Reshaping a minibinder for a bacterial carbamoyltransferase C-terminal domain

The target is a bacterial carbamoyltransferase C-terminal domain-containing protein, with this sequence: MAGLEYELADDIAERTAAQVAQGKIVGWMQGRMECGPRASGNRSLLADPRDPQSKARMNEKVKHREAFRPFAPSCLVERASEFFASGYPSAVMLLVFDVLAGKRSVVPAITHVDGTARVQTVSRDDNPLYWDMISHFEKLTGVPMVMNTSFNDNNEPIVCTPEDAVSCFLKTDSDAIALGSFWVDKTPGGAA

The starting design is a 63-residue minibinder: MFPVEFKFKNRQKAEDFGAKARRERRRQQAAGLDKDNYLLIYSVEVIHNEETGITTVVVVFLN

Modelled complex:
């Protein structure tokens, strides 16, 4: 594991939100050691929805050959109606909503060319840790969502274990990973 | 249960990391956190190898 720095974050949700707000691409892993219906909340790559370059950066640094891979918001359920012409909460990203016209310039990275987004809503009751991270992002930025995609590289399976996540991290140019309460970063050259 | 090794060249940093991981384990237990949403720490062991100078913190997750 040469080239990695490890620490226990005092507040992994706060740390992750702050790093994403600074334009970092952060891998996020929580919950059981299995891939399941909650992959985009449990095994996600996170980026800033406000930066129009986040989609291109994610494709360039991590996904490489997946030009058409969708990038979707994970949005606090309480605040979703402020950004999306929504019906009911969509915890599993089954529904496409119009991004409200006045908000498209606020969150360009998750707004498709036709003005829509495939929205995941996040409730505190269902996913308190992920909700807490997004809440910290909202406190910092005023924007109650993060851009997310599956935690994998180049059509590989979504990462399952912490070791899978580290392996994926080492193969890409993502900036850090949040493994539960553990923060993992790349050491600038071992000789530094 | 899933062991993960965190390797350090600096022994004091590894021991500090191990101590923080043990405090986090106690926090998780006191808060009653569930393994569906959190990576739960089961155990933490710090092992120093005198021949290599590498100190390994082994964190075993309950999940």
């Amino acid at each position: 594991m040469a080239g990695l720095e490890y620490e226990l974050a005092d507040d992994i949700a706060e740390r992750t939100a702050a790093q994403v707000a600074q334009g970092k691409i952060v891998g996020w892993m929580q919950g059981r050691m299995e891939c399941g219906p909650r992959a985009s909340g449990n095994r996600s790559l996170l980026a800033d929805p406000r930066d129009p370059q986040s989609k291109a950066r994610m494709n360039e640094k991590v996904k490489h050959r997946e030009a058409f891979r969708p990038f979707a918001p994970s949005c606090l359920v309480e605040r979703a109606s402020e950004f999306f012409a929504s019906g009911y909460p969509s915890a599993v990203m089954l529904l496409v909503f119009d991004v409200l016209a006045g908000k498209r310039s606020v969150v360009p990275a998750i707004t498709h060319v036709d003005g829509t987004a495939r929205v995941q809503t996040v409730s505190r009751d269902d996913n308190p840790l992920y909700w807490d991270m997004i809440s910290h992002f909202e406190k910092l930025t005023g924007v109650p969502m993060v851009m997310n995609t599956s935690f994998n590289d180049n059509n590989e399976p979504i990462v399952c274990t912490p070791e899978d996540a580290v392996s994926c991290f080492l193969k890409t140019d993502s900036d850090a990973i949040a493994l539960g309460s553990f923060w993992v970063d790349k050491t600038p050259g071992g000789a530094a | 249960m899933f062991p993960v090794e965190f390797k350090f060249k600096n022994r004091q940093k590894a021991e500090d990391f191990g101590a923080k991981a043990r405090r986090e384990r106690r926090r998780q237990q006191a808060a009653g956190l569930d393994k569906d949403n959190y990576l739960l720490i089961y155990s933490v062991e710090v092992i120093h190898n005198e021949e290599t100078g590498i100190t390994t913190v082994v964190v075993v997750f309950l999940n």

The site on the target includes an N-terminal strand (Y6, E7, L8), the stretch from M29 to M33, and helix residues P128, L129 and P162, along with L179 to F182. The binder meets it with its first and third strands, its helix and a loop around positions 35 to 41. Nothing here comes from a binding experiment: every structure and effect is a prediction.

Each mutant is built on the best design so far and compared with it. Replacements always refer to the binder.

With A21→M, predicted binding is greatly reduced. The original alanine sits in the binder's helix, against target F182, and the methionine mutant has no reliably modelled position on the target. The longer side chain may simply not fit, though there are no trustworthy contacts to confirm this. Alanine stays.

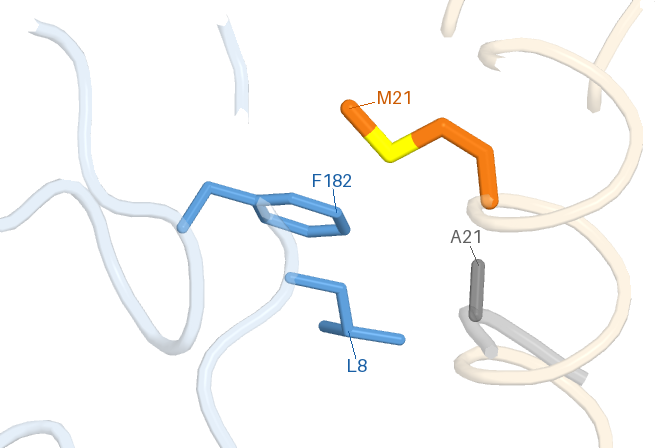
Close-up of A21→M near target L8 and F182, with the old side chain in gray, the new one in orange and target residues in blue. These views use one predicted model apiece and draw its polar contacts as dashes; the text counts only contacts that most of the models share.

The K7→P mutant is expected to be a stronger binder. Lysine, in the first strand, only grazes target Y6, whereas proline rests against both Y6 and M1 of the target. A compact nonpolar ring probably suits these neighbors better than a flexible, charged chain. This becomes the best design so far.

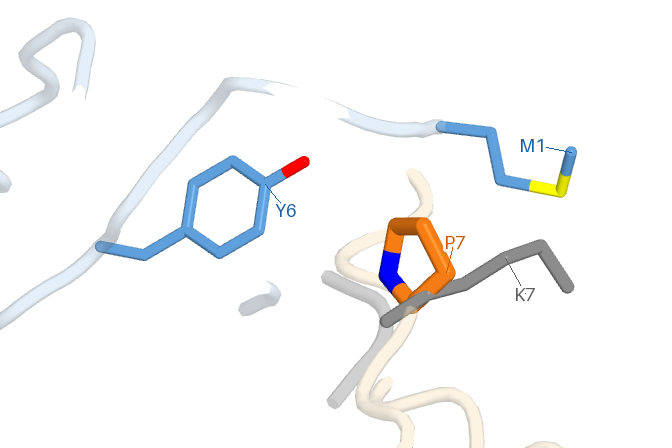
Position 7 with K7→P, beside target M1 and Y6.

Computed binding goes up with K35→P. The loop lysine makes a backbone-to-backbone hydrogen bond with target R32, but also brings a positive charge close to that arginine. Proline preserves the bond without the likely repulsion, and may stiffen the loop. Nearby, binder L39 reaches target P162 and binder N63 gains a backbone bond with target M33, while binder N37 slips off target P128. P35 is carried forward with P7.

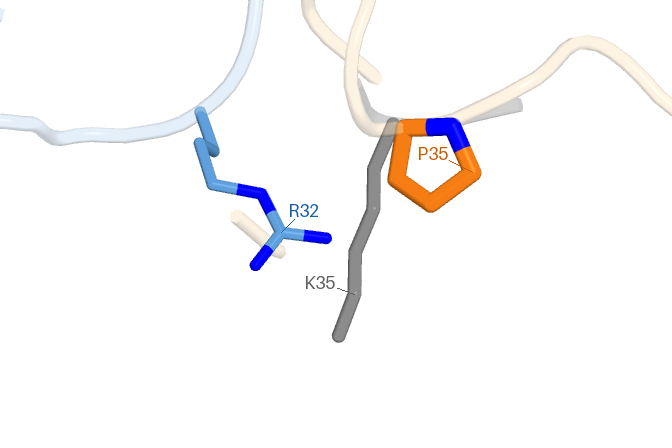
The K35→P replacement and target R32.

A21→S leaves predicted binding essentially unchanged. Serine lies against target F182 as alanine does, although binder F17 loses touch with target L8. Taken with the methionine result, this suggests that small size matters more here than a strictly nonpolar surface. The design retains A21.

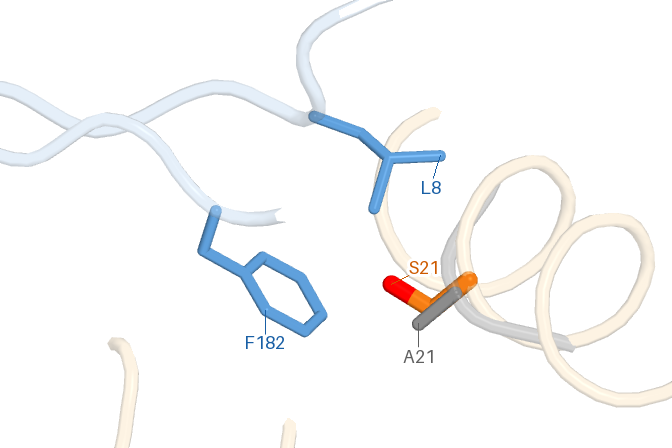
A21→S, shown with target L8 and F182.

The H48→K mutant scores about level with the best design so far. Position 48 is in the second strand, where neither residue makes lasting contact with the target, so the added charge presumably has little to act on. It is not adopted.

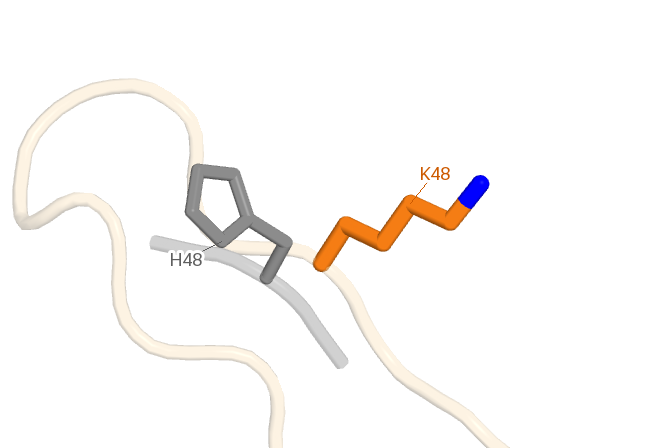
Close-up of H48→K, with no target residue near enough to draw.

For R27→K + N37→Y, computed binding goes down. Helix residue R27 only brushes target S181, and lysine has no consistent contact. In the loop, tyrosine maintains position 37's backbone hydrogen bond to target Q30 but loses the bond that the asparagine side chain makes to the backbone of target D126. That loss is a plausible cause, but the pair cannot be separated. Both are dropped.

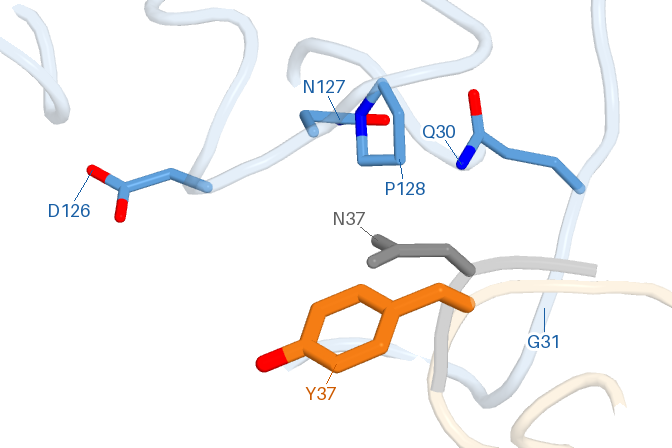
N37→Y among target Q30, G31, D126, N127 and P128.

K20→A + L39→Y is expected to be a much weaker binder. Helix position 20 still touches target L8 as alanine. L39 nestles among target M33, P162, L179 and G180, while tyrosine trades M33 and L179 for Q30 and G31. Binder F2 and N63 also lose their links to target M33. A large ring with a polar tip may sit poorly in this mostly nonpolar space, though the shortened lysine could contribute. Neither replacement is kept.

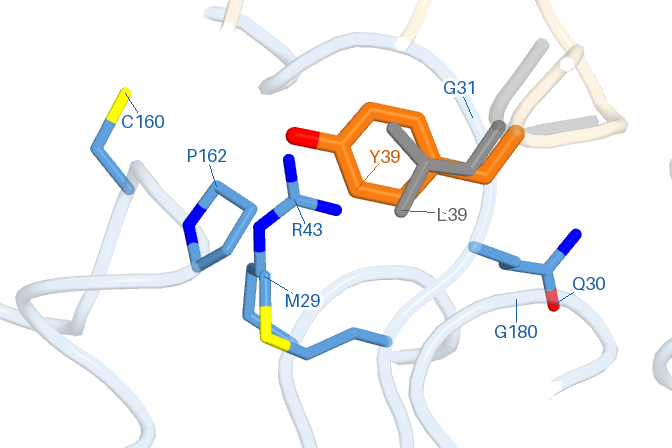
L39→Y with target M29, Q30, G31, R43, C160, P162 and G180.

Predicted binding is reduced by F6→V. In the first strand, phenylalanine spans target M1, Y6 and F182, but valine reaches only the tyrosine. Its neighbors suffer too: binder P7 loses target M1 and a backbone hydrogen bond to target Y6, and binder F8 leaves that same tyrosine. The large ring seems to hold this part of the strand against the target, and F6 remains.

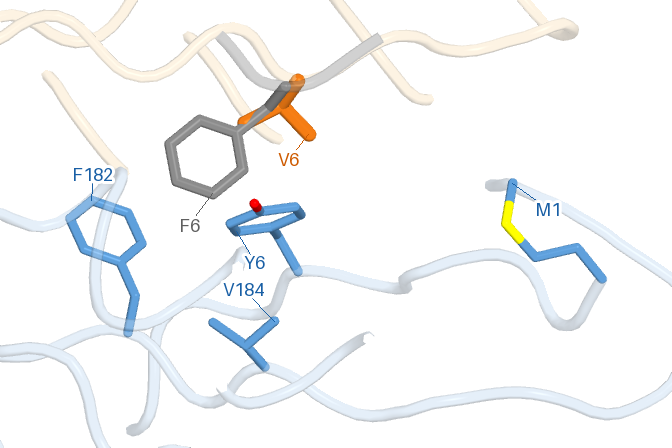
F6→V next to target M1, Y6, F182 and V184.

V4→E scores below the best design so far. Both side chains lie on target P162 from the first strand, and glutamate even adds a hydrogen bond to the backbone of target E163. However, it puts a negative charge against a nonpolar ring and beside an acidic residue, which probably costs more than the bond returns. Binder L39 also loses its contact with P162. Valine is retained.

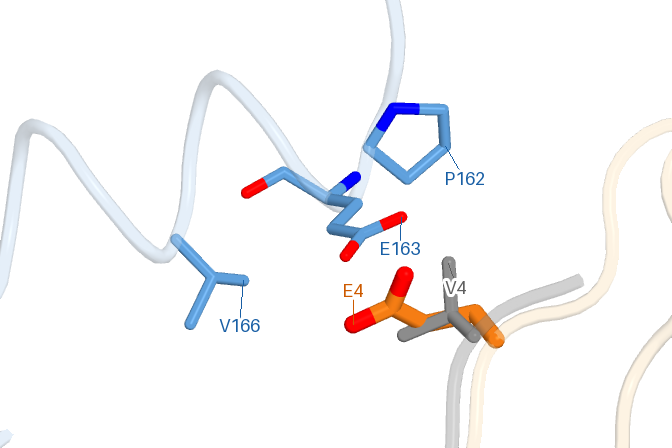
The V4→E replacement near target P162, E163 and V166.

Computed binding goes down with F17→R + L39→F. From the helix, F17 covers target Y6, E7, L8 and F182. Arginine forms hydrogen bonds with target Y6 but abandons the rest, and a salt bridge appears between binder K13 and target E5. At 39, phenylalanine gives up target M33 and G180 for M29, Q30 and G31, a shift resembling the tyrosine's. The new polar contacts apparently fail to make up for the altered packing, but either replacement could be responsible. Both are discarded.

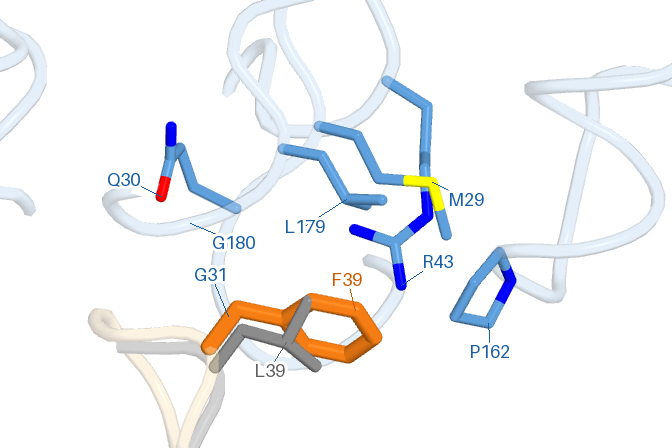
L39→F surrounded by target M29, Q30, G31, R43, P162, L179 and G180.

The F6→Y + N63→F mutant is expected to be a weaker binder. Tyrosine at 6 still meets target Y6 and F182 but no longer M1. At the binder's C-terminus, asparagine lies against target R32 and bonds with target M33 through the backbone, whereas phenylalanine only skims R32. Contact is lost at both positions, so the cost cannot be pinned on either, and the pair is set aside.

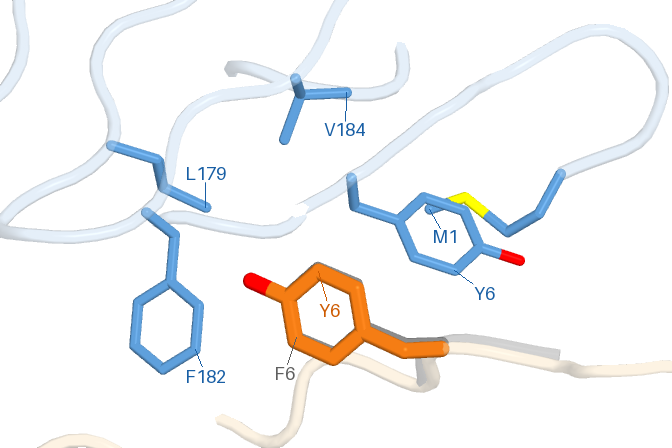
F6→Y alongside target M1, Y6, L179, F182 and V184.

With Y38→V + F61→M, predicted binding is sharply reduced. Y38 reaches from the loop to target L129, while the short valine manages only a faint contact with target G31. In the third strand, F61 bridges target P162 and F182, and methionine keeps F182 but swaps P162 for L179. Removing both rings probably loosens separate nonpolar patches at once, though their shares are unknown. Y38 and F61 stay.

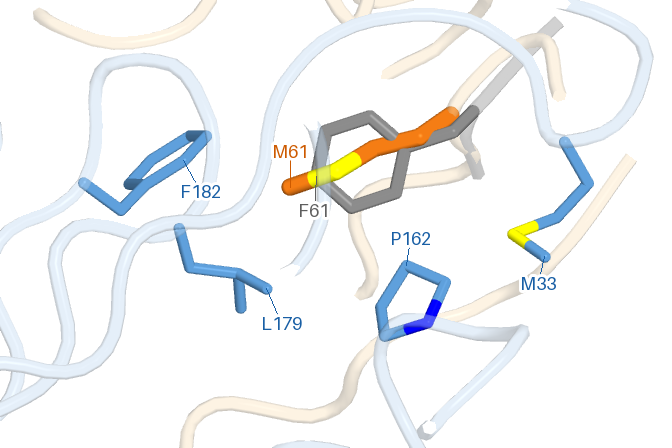
F61→M with target M33, P162, L179 and F182.

F61→Y scores below the best design so far. The tyrosine contacts target M33 and P162 but loses F182, and binder L39 comes away from P162. An extra hydroxyl may be awkward in these hydrophobic surroundings. Like methionine, tyrosine fails to connect target P162 with F182, so phenylalanine's exact shape may matter. It is kept.

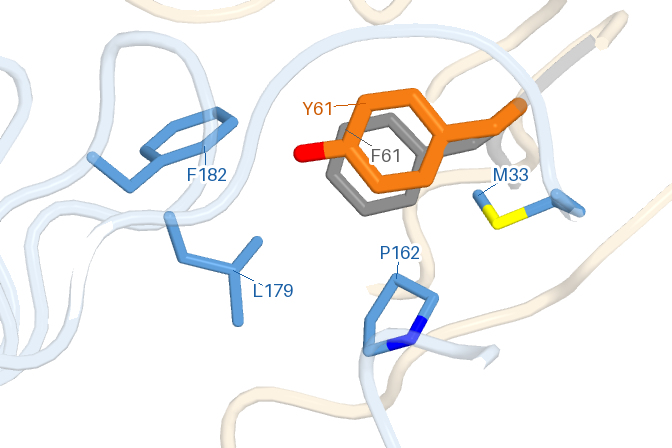
F61→Y beside target M33, P162, L179 and F182.

Predicted binding is about the same with N63→S. Serine only brushes target R32 and M33, giving up asparagine's packing and backbone hydrogen bond. Those terminal contacts therefore seem dispensable. This hints that F6→Y contributed to the earlier decline with N63→F, although a bulky phenylalanine could have its own cost. The design keeps N63.

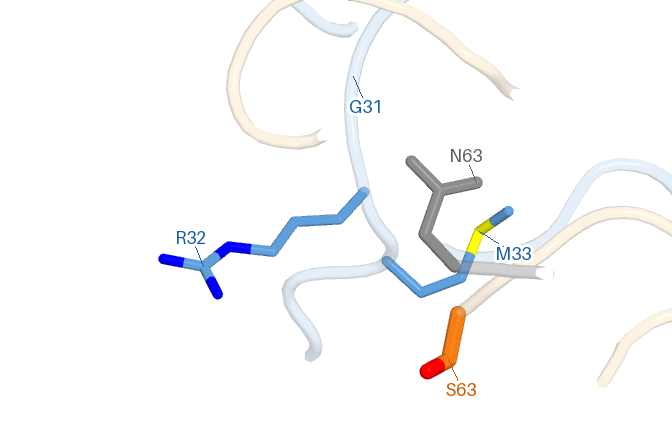
N63→S near target G31, R32 and M33.

For F2→W + L62→E, computed binding goes up. At the start of the first strand, phenylalanine touches target M33 and T161, while tryptophan lies across M29, T161 and P162. Position 62 has no persistent target contact as either residue. Binder L39 also gains target M29, binder D36 adds a backbone hydrogen bond to target N42, and binder N63 loses its contacts. Tryptophan's broader ring is the likelier explanation, but it is not tested alone. Both replacements join the best design so far.

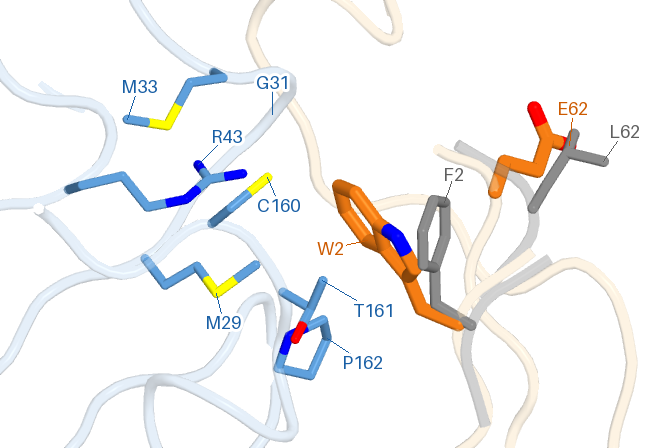
F2→W + L62→E, with target M29, G31, M33, R43, C160, T161 and P162.

Y38→M is expected to be a far weaker binder. Tyrosine now rests on both P128 and L129 of the target, and methionine holds only L129. The contact change is modest for so large an effect and does not fully explain it. A broad, rigid ring may seat the loop in a way that neither methionine nor valine can. Y38 stays.

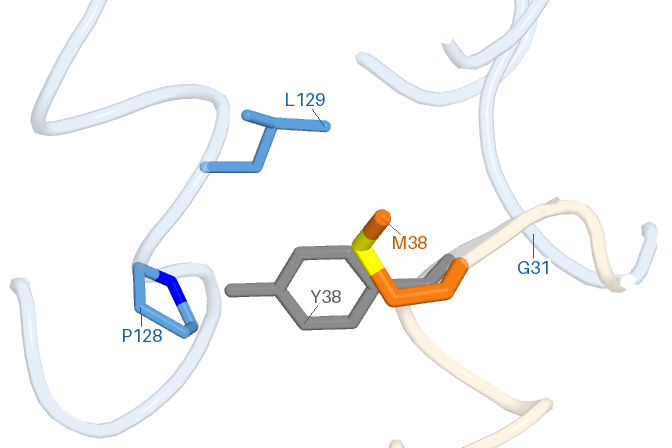
Y38→M by target G31, P128 and L129.

D36→Y leaves predicted binding roughly unchanged. Aspartate forms a salt bridge with target R32. Tyrosine instead lies against that arginine and bonds with it backbone to backbone, while the hydrogen bond to target N42 persists. One way of engaging R32 appears to substitute for the other. D36 is retained.

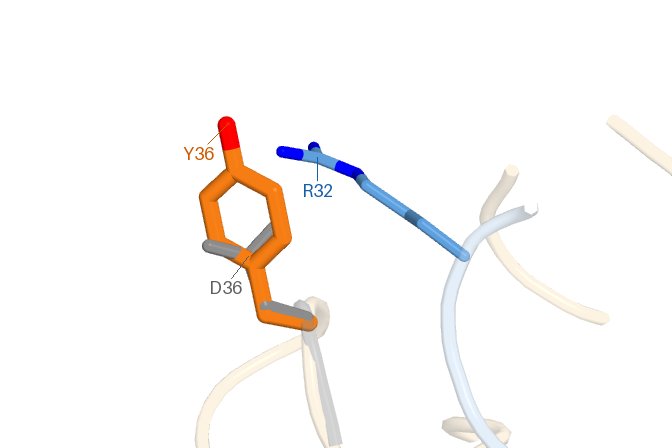
The D36→Y replacement beside target R32.

The best design overall carries F2→W + K7→P + K35→P + L62→E. It is expected to be a much stronger binder than the starting design, and its interface is modelled with confidence.

Its sequence is: MWPVEFPFKNRQKAEDFGAKARRERRRQQAAGLDPDNYLLIYSVEVIHNEETGITTVVVVFEN

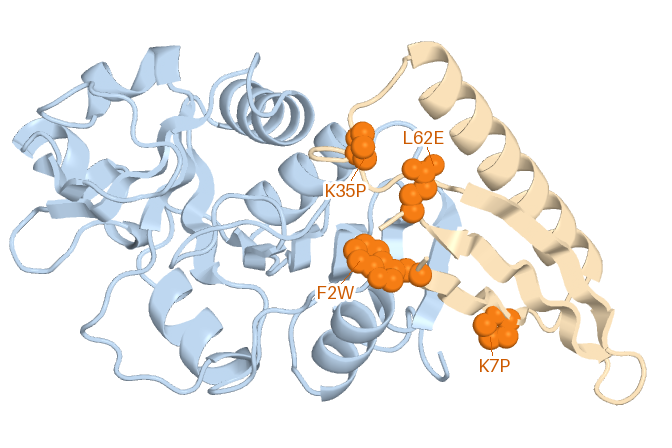
The whole final complex, with the target in pale blue, the binder in pale orange and side chains that differ from the start as orange spheres.

For this target, the predictions favor well-fitted nonpolar side chains around target Y6, P162 and F182. The clearest single-replacement evidence supports phenylalanine at binder positions 6 and 61, valine at 4, proline at 7 and a small residue at 21, together with tyrosine at 38 over target P128 and L129. Paired replacements give less certain support to W2, F17, L39 and the hydrogen-bonding N37. Binder F8, E24, I41 and V59 also line the interface but remain untested.

Near target R32, the predictions prefer proline to lysine at binder position 35 and accept aspartate or tyrosine at 36. They also tolerate lysine at 48 and serine at 63. They argue against a long side chain at 21, a negative charge at 4, a hydroxyl on the ring at 61, losing the ring at 6 or 38 and, more tentatively, an aromatic residue at 39. In these models, an added hydrogen bond is no guarantee of improvement when nonpolar packing is disturbed to make it.